Interviewer: Which surface of the target does this binder cover?

Designer: It covers a face of beta strands and nearby loops, where aromatic side chains lie among lysines and arginines. The target is a DUF2845 domain-containing protein from Hyphomicrobiales. Every structure and outcome we discuss is a model's prediction, plausible but not verified by experiment.

Interviewer: The target sequence is: MLLAISAAWLGFKALRNLSRKQALTRRREELIGKYGQEVAEEILAGKVWQGMSEPQLLDSWGSPVEVGREVIRNKVKETWKYGQTGKNRFLNRVYLENGIVIGWKN

The 79-residue minibinder starts as: SPFRDDNFFFADRRGRFVRLKVRARKPGPDRYELFISVKGRRYYLPGSKEALLRRIKELADVDDDEYLLEDIFDFDDDD

A model of the two together, with the target as the first chain:
Amino acid sequence: MLLAISAAWLGFKALRNLSRKQALTRRREELIGKYGQEVAEEILAGKVWQGMSEPQLLDSWGSPVEVGREVIRNKVKETWKYGQTGKNRFLNRVYLENGIVIGWKN
Amino acid sequence: SPFRDDNFFFADRRGRFVRLKVRARKPGPDRYELFISVKGRRYYLPGSKEALLRRIKELADVDDDEYLLEDIFDFDDDD
Repeated sequence: MLLAISAAWLGFKALRNLSRKQALTRRREELIGKYGQEVAEEILAGKVWQGMSEPQLLDSWGSPVEVGREVIRNKVKETWKYGQTGKNRFLNRVYLENGIVIGWKN
Repeated sequence: SPFRDDNFFFADRRGRFVRLKVRARKPGPDRYELFISVKGRRYYLPGSKEALLRRIKELADVDDDEYLLEDIFDFDDDD
């Protein structure tokens, strides 16, 4: 009984680990299909860069806690805010102009 | 008032990558003290928001990043 329980538990952990590995492989392949391998690798590394699109930023860092938006001189300016620690305190901000990352602050 | 540390990352007018390090405090209404590092040099910049924005844009060689740089001066006055 103890040997069979240990084998079943080890088999369960192996299947769960395989399932996680398969999910990561599917995500990598999806990102490669969307953006190509070079961009997919940067997204998987959680990077932000100048020229990054909104879908790419979402794929890299996920949804922001808050988005500031303002239209000035026919340009849409957005600030995507991450890691809220207070009322107006955020660990990271990403600045976009017309849906394209132009800079960030940490 | 305590100093706040920030790192800003953006492109200058020529498209070159810039890291602007800012250590800032606001001792009074429209009065700021900045210790900044940009393009390998360090500066002490006391003054008003408008004057300091103008100086920082000059030092960083940027035209249209005013919105991004305005966050240097985004202090919670209720603290």

That is our baseline. The first design makes the swaps F8H and F10Y. What do those residues do?

Designer: Both sit in the binder's first strand. Phe8 rests against the target's Tyr95 and Lys105, and Phe10's backbone hydrogen-bonds to the target's Gln50. The pair is predicted to weaken binding sharply, and the model finds no reliable placement for the binder. Both swaps add polarity, which may suit this contact poorly, but their effects can't be separated.

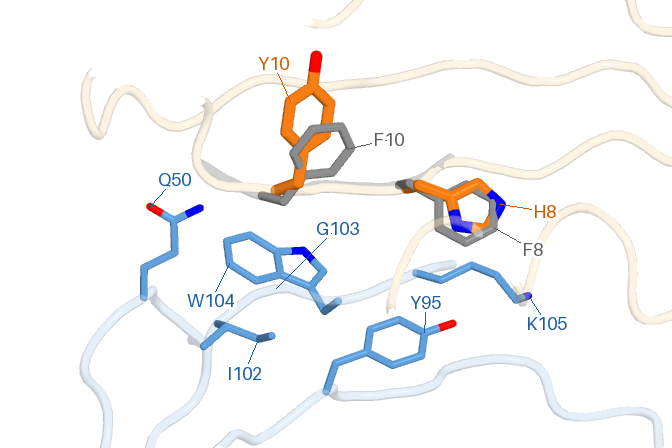
F8H and F10Y laid onto the earlier pose near the target's Gln50, Tyr95 and Lys105, with old side chains gray, new ones orange and target residues blue. Dashes in these pictures mark polar contacts in a single prediction; the discussion ignores those that don't recur across predictions.

Interviewer: What about A11K with L68G?

Designer: Ala11, in the same strand, grazes the target's Gln50 and Ile102. Leu68, in the second helix, leans on the target's Tyr95. Predicted affinity is far lower, and the binding position becomes uncertain. Glycine removes a hydrophobic side chain and tends to destabilize helices, a plausible cause, though the lysine may contribute.

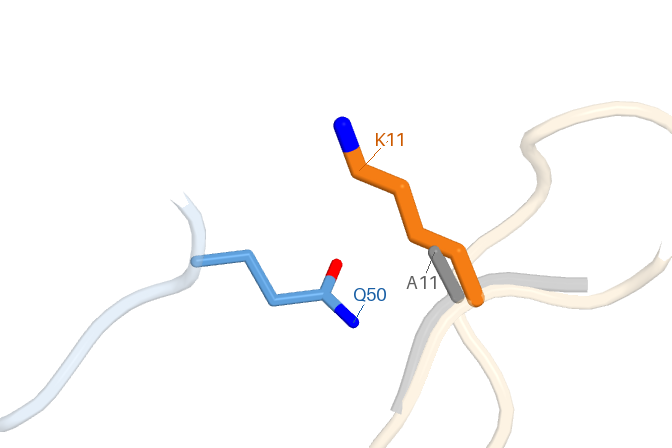
A11K beside the target's Gln50.

Interviewer: And F9Y with L68Y?

Designer: Phe9 pairs backbone to backbone with the target's Trp104 and lies against its side chain, while Leu68 touches Tyr95. This design is predicted to strengthen binding and becomes the baseline. Tyr9 keeps the old contacts, and Tyr68 spans the target's Tyr95 and Ile102. A broad ring may cover that hydrophobic patch better, although neither swap is tested alone.

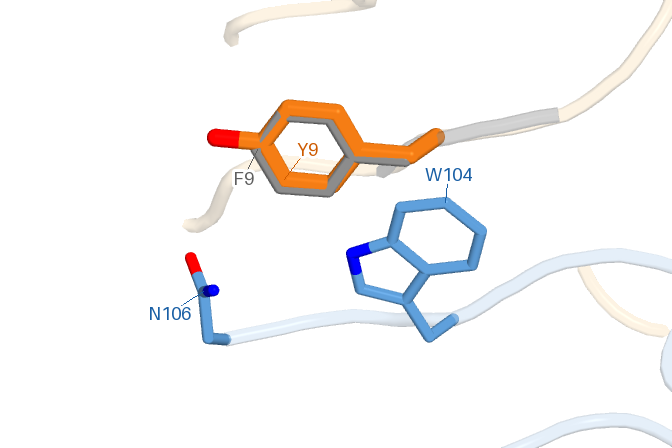
F9Y beside the target's Trp104 and Asn106.

Interviewer: Next come Y9F, R14S and Y68V.

Designer: Tyr9 lies on Trp104, Tyr68 bridges Tyr95 and Ile102, and the binder's Arg14 is in a loop with no lasting hold on the target. Together the swaps are expected to reduce affinity greatly. Phe9 retains its contacts, but Val68 no longer reaches Ile102. The binder's Phe8 also loses Tyr95, and Phe10 its bond to Gln50. Valine is short and poorly suited to helices, so it may unsettle the interface.

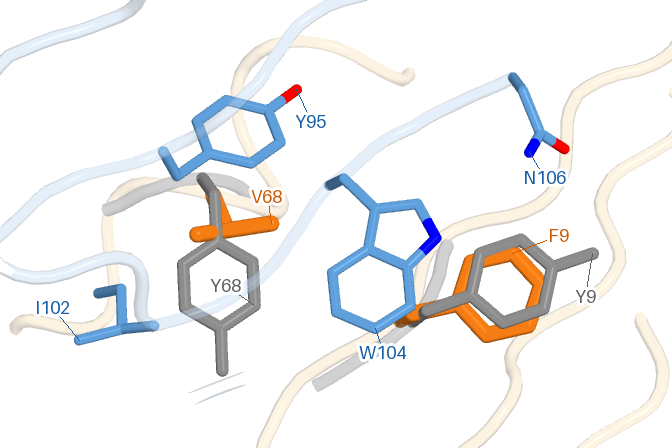
Y9F and Y68V with the target's Tyr95, Ile102, Trp104 and Asn106.

Interviewer: How do Y9N, A11R and D78A fare?

Designer: Tyr9 pairs with Trp104, Ala11 brushes Gln50 and Ile102, and Asp78, in the binder's tail, has no regular partner. Predicted affinity is about the same, so the baseline stays. Asn9 preserves the backbone pairing and still touches Trp104. Arg11 hydrogen-bonds to Gln50, and the binder's Phe17 shifts from Trp104 to Gln50. Position 9 can evidently do without a ring here, perhaps because the arginine compensates.

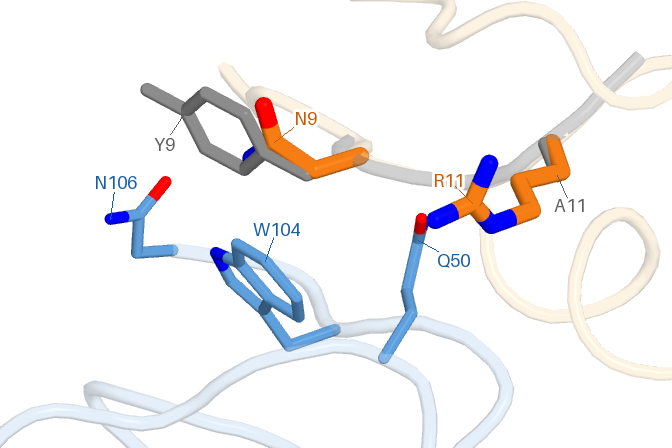
Y9N and A11R with the target's Gln50, Trp104 and Asn106.

Interviewer: What happens with Y9L and D78E?

Designer: These again replace Tyr9, on Trp104, and the unengaged Asp78. The design is predicted to weaken binding severely, with no dependable pose. The tail swap is conservative, so I suspect the leucine. Given the asparagine result, shape may matter more than hydrophobicity there, but no contacts are available to confirm it.

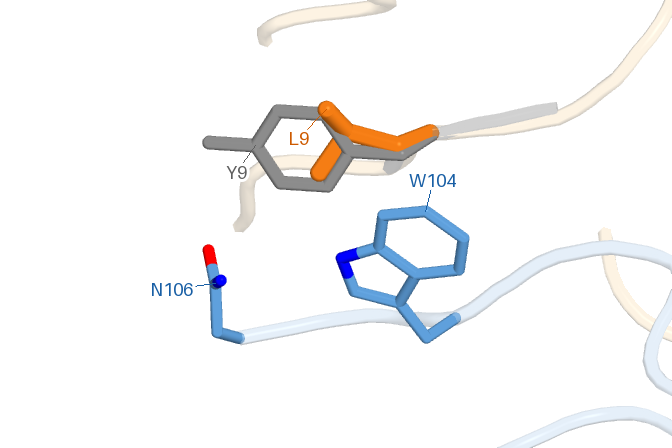
Y9L near the target's Trp104 and Asn106.

Interviewer: And N7A with D71H?

Designer: The binder's Asn7 pairs through its backbone with the target's Asn106. Asp71, in the second helix, forms a salt bridge to the target's Arg93 and a hydrogen bond to Tyr95. Predicted affinity is much lower, and the model cannot settle on a complex. Alanine can still pair through its backbone, whereas histidine lacks the negative charge that complements arginine, making D71H the likelier cause.

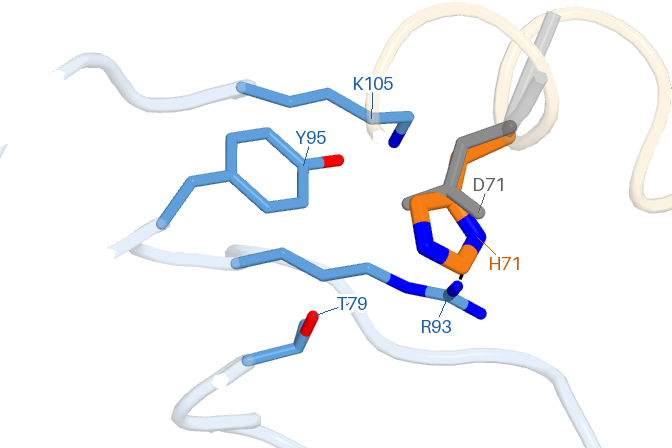
D71H among the target's Thr79, Arg93, Tyr95 and Lys105.

Interviewer: The next design combines Y9F, L34A and Y68M.

Designer: Tyr9 meets Trp104, and Tyr68 covers Tyr95 and Ile102. Leu34, in the binder's third strand, stays off the target. The combination is expected to reduce affinity substantially. Yet Phe9 keeps its contacts, and Met68 reaches the target's Tyr95, Ile102 and Gly103, so the contacts don't explain the drop. Flexible methionine may be a poor substitute for a ring, or losing Leu34 may loosen the binder's fold.

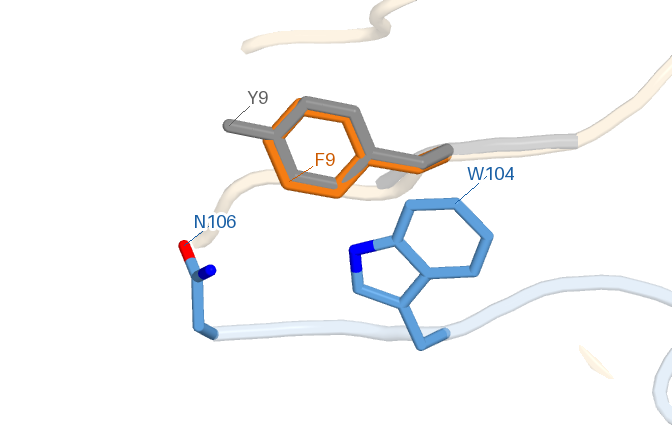
Y9F with the target's Trp104 and Asn106.

Interviewer: What about P46V and Y67W?

Designer: Pro46, in the binder's fourth strand, has no persistent target partner. Tyr67, in the second helix, rests on the target's Lys77 and Tyr95 and hydrogen-bonds to the backbone of Glu78 and Leu96. This pair is expected to enhance affinity, and both swaps enter the baseline. Trp67 keeps Lys77 and Tyr95, extends to the target's Glu97 and Ile102, and hydrogen-bonds to Glu97. The binder's Asp65 loses a salt bridge to the target's Arg73. Wider coverage may help, as may valine's greater liking for strands.

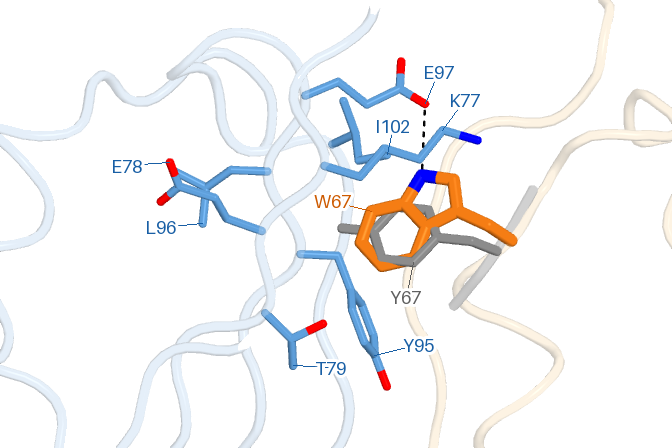
Y67W among the target's Lys77, Tyr95, Glu97 and Ile102.

Interviewer: How about F8M and Y9V?

Designer: Phe8 touches Tyr95 and Lys105, and Tyr9 touches Trp104. Predicted affinity is far lower. The new residues keep those partners, but the binder's Phe17 moves from Trp104 to Gln50, Trp67 loses its bond to Glu97, and Asp65 trades the target's Lys75 for Arg73 and the Lys77 backbone. Removing neighboring rings may change how the binder sits.

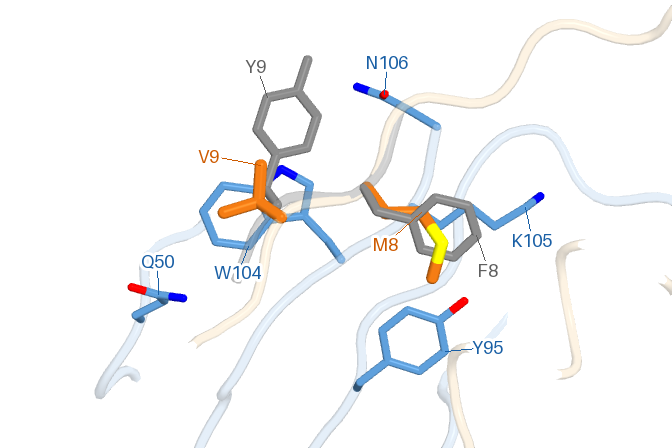
F8M and Y9V with the target's Tyr95, Trp104 and Lys105.

Interviewer: Then we have R4Y, P27L and E66A.

Designer: Arg4, in the binder's first strand, lies close to the target's Arg89, positive beside positive. Pro27 in the second strand and Glu66 in a loop don't engage the target. The design is predicted to strengthen binding and takes over as the baseline. Tyr4 lies against Arg89, and the binder's Asp6 gains a salt bridge to it. In the tail, Phe75's backbone bonds to the target's Asn88, and Asp76 touches Gly86. Relief of repulsion is one possibility, but the other swaps could act through the fold.

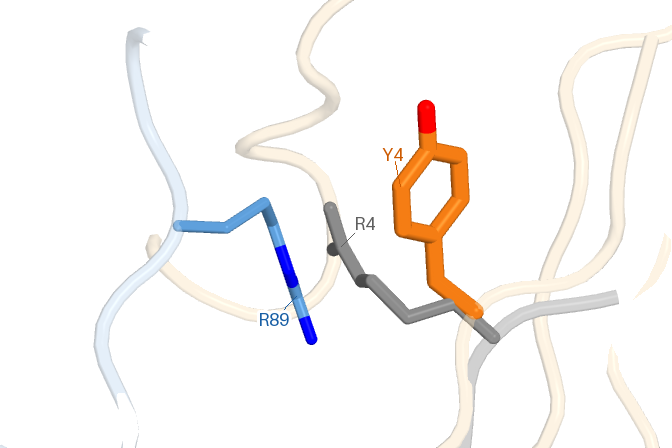
R4Y beside the target's Arg89.

Interviewer: What do N7Q and D74N do?

Designer: Asn7 pairs with Asn106. The binder's loop residue Asp74 touches Asn88, bonds through its backbone to Arg89 and forms a salt bridge with Arg93. Predicted affinity is essentially unchanged, so neither swap is kept. Gln7 maintains the pairing, and Asn74 exchanges the salt bridge for a hydrogen bond to the Asn88 backbone. That charge appears dispensable, perhaps because Asp71 also serves Arg93.

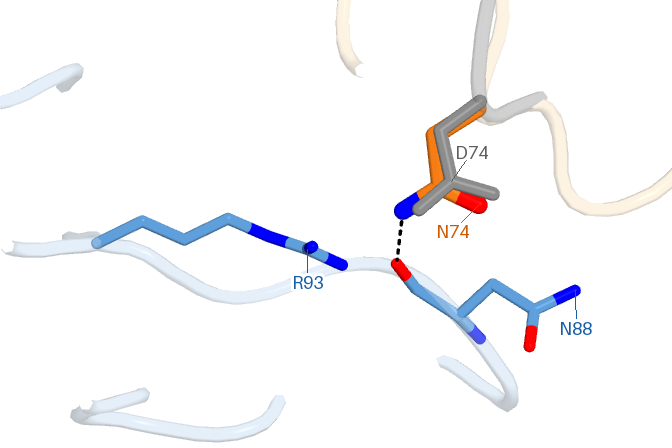
D74N with the target's Asn88 and Arg93.

Interviewer: And F17P with W67F?

Designer: Phe17, in the binder's second strand, leans on Trp104. Trp67 covers Lys77, Tyr95, Glu97 and Ile102. The swaps are expected to leave affinity about level, and the baseline stands. Pro17 falls out of contact, while Phe67 loses Glu97 but keeps the rest. This suggests that aromatic coverage at 67 matters more than the hydrogen bond, and that Phe17's contact is optional.

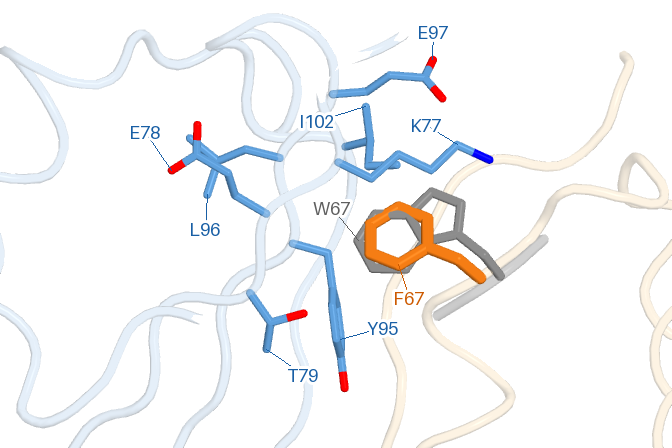
W67F among the target's Lys77, Tyr95, Glu97 and Ile102.

Interviewer: What about F10R and F17M?

Designer: Phe10's backbone bonds to Gln50, and Phe17 touches Trp104. These swaps are predicted to weaken binding markedly. Met17 still meets Trp104, but Arg10 turns to Ile102, bonding to its backbone, and the Gln50 link disappears. The binder's Asp6, Phe75 and Asp76 lose their links to Arg89, Asn88 and Gly86, though Asp74 gains a bond to Asn88. Since position 17 tolerates proline, I suspect the arginine, an added positive charge near an already basic surface.

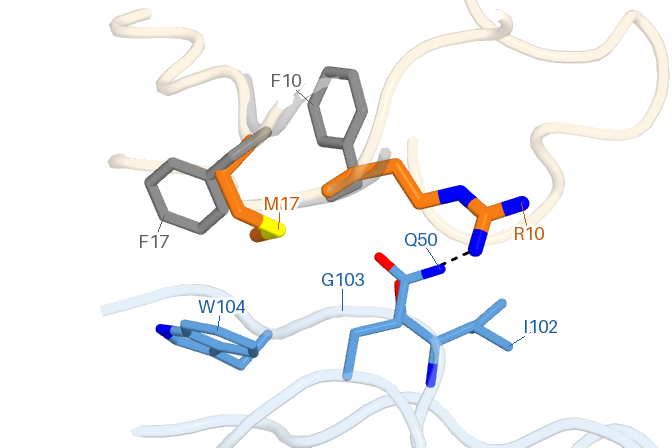
F10R and F17M with the target's Gln50, Ile102, Gly103 and Trp104.

Interviewer: Y4R and Y9F restore two starting residues. What follows?

Designer: Tyr4 sits against Arg89, and Tyr9 against Trp104. Predicted affinity hardly moves, and the baseline is retained. Phe9 keeps its contacts, but Arg4 leaves the target, and the same Asp6, Phe75 and Asp76 links vanish. So those links seem minor, and R4Y is unlikely to explain the earlier gain alone. Y9F also looks tolerable, pointing to its companion swaps in the earlier losses.

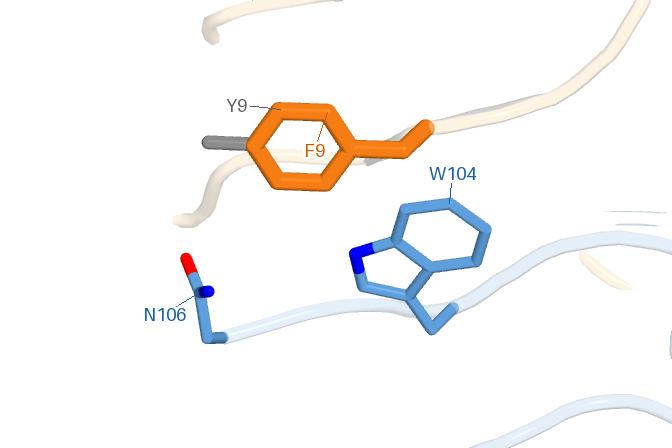
Y9F next to the target's Trp104 and Asn106.

Interviewer: How do N7V and D79H compare?

Designer: Asn7 pairs with Asn106, and the binder's terminal Asp79 has no fixed partner. Affinity is expected to stay similar, so the baseline holds. Val7 makes the same backbone bond and His79 remains free, consistent with position 7 working mainly through its backbone.

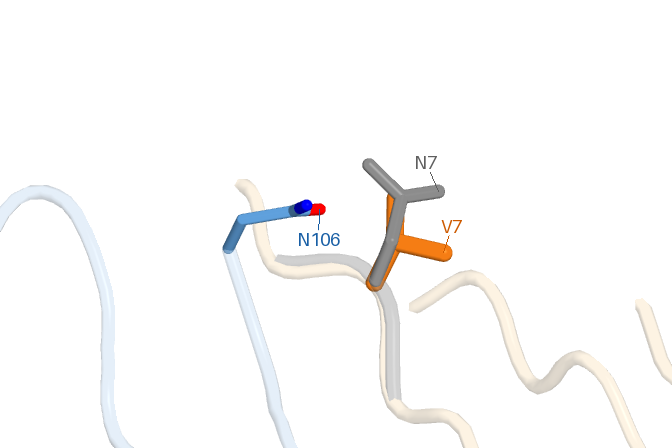
N7V beside the target's Asn106.

Interviewer: And F10H with F75M?

Designer: The backbones of the binder's Phe10 and Phe75 bond to Gln50 and Asn88, respectively. Predicted affinity is much the same, and neither swap is adopted. His10 keeps the Gln50 bond, so some polarity seems acceptable there. Met75 only skims Arg89, Asp6 loses its bridge to that residue, and Asp76 lets go of the target's Gly86 and its bond to Lys87. These loop contacts again appear expendable.

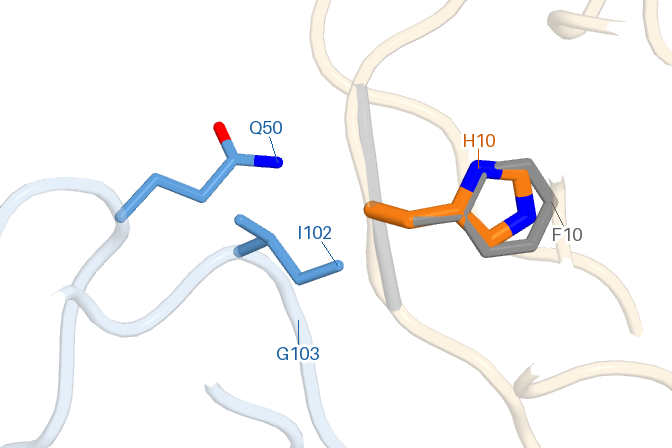
F10H with the target's Gln50, Ile102 and Gly103.

Interviewer: Which design is best overall?

Designer: The one carrying R4Y, F9Y, P27L, P46V, E66A, Y67W and L68Y. Its predicted affinity is far higher than at the start, and its interface is modelled with confidence.

Its sequence is: SPFYDDNFYFADRRGRFVRLKVRARKLGPDRYELFISVKGRRYYLVGSKEALLRRIKELADVDDDAWYLEDIFDFDDDD

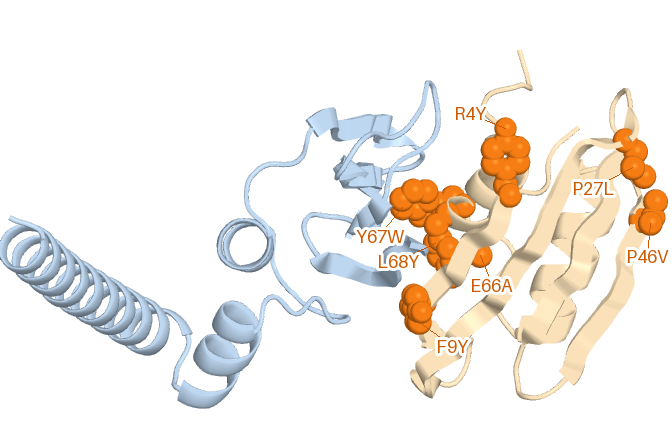
The final complex, with the target pale blue, the binder pale orange and side chains that differ from the start as orange spheres.

Interviewer: So what does this target want from a binder?

Designer: The predictions favor a strand whose positions 7 and 9 pair with the target's Asn106 and Trp104. Position 7 accepts varied side chains, while phenylalanine at 8 and tyrosine or phenylalanine at 9 are the safest choices. Position 10 suits phenylalanine or histidine, with its backbone bonded to Gln50. In the helix, they favor tryptophan or phenylalanine at 67 and tyrosine at 68, covering the target's Tyr95 and Ile102, plus aspartate at 71 facing Arg93. The tail is more forgiving.

They disfavor losing the phenylalanine at 8, leucine or valine at 9, arginine at 10, glycine, valine or methionine at 68, and histidine at 71. Each of those swaps comes with others, so individual blame remains an inference.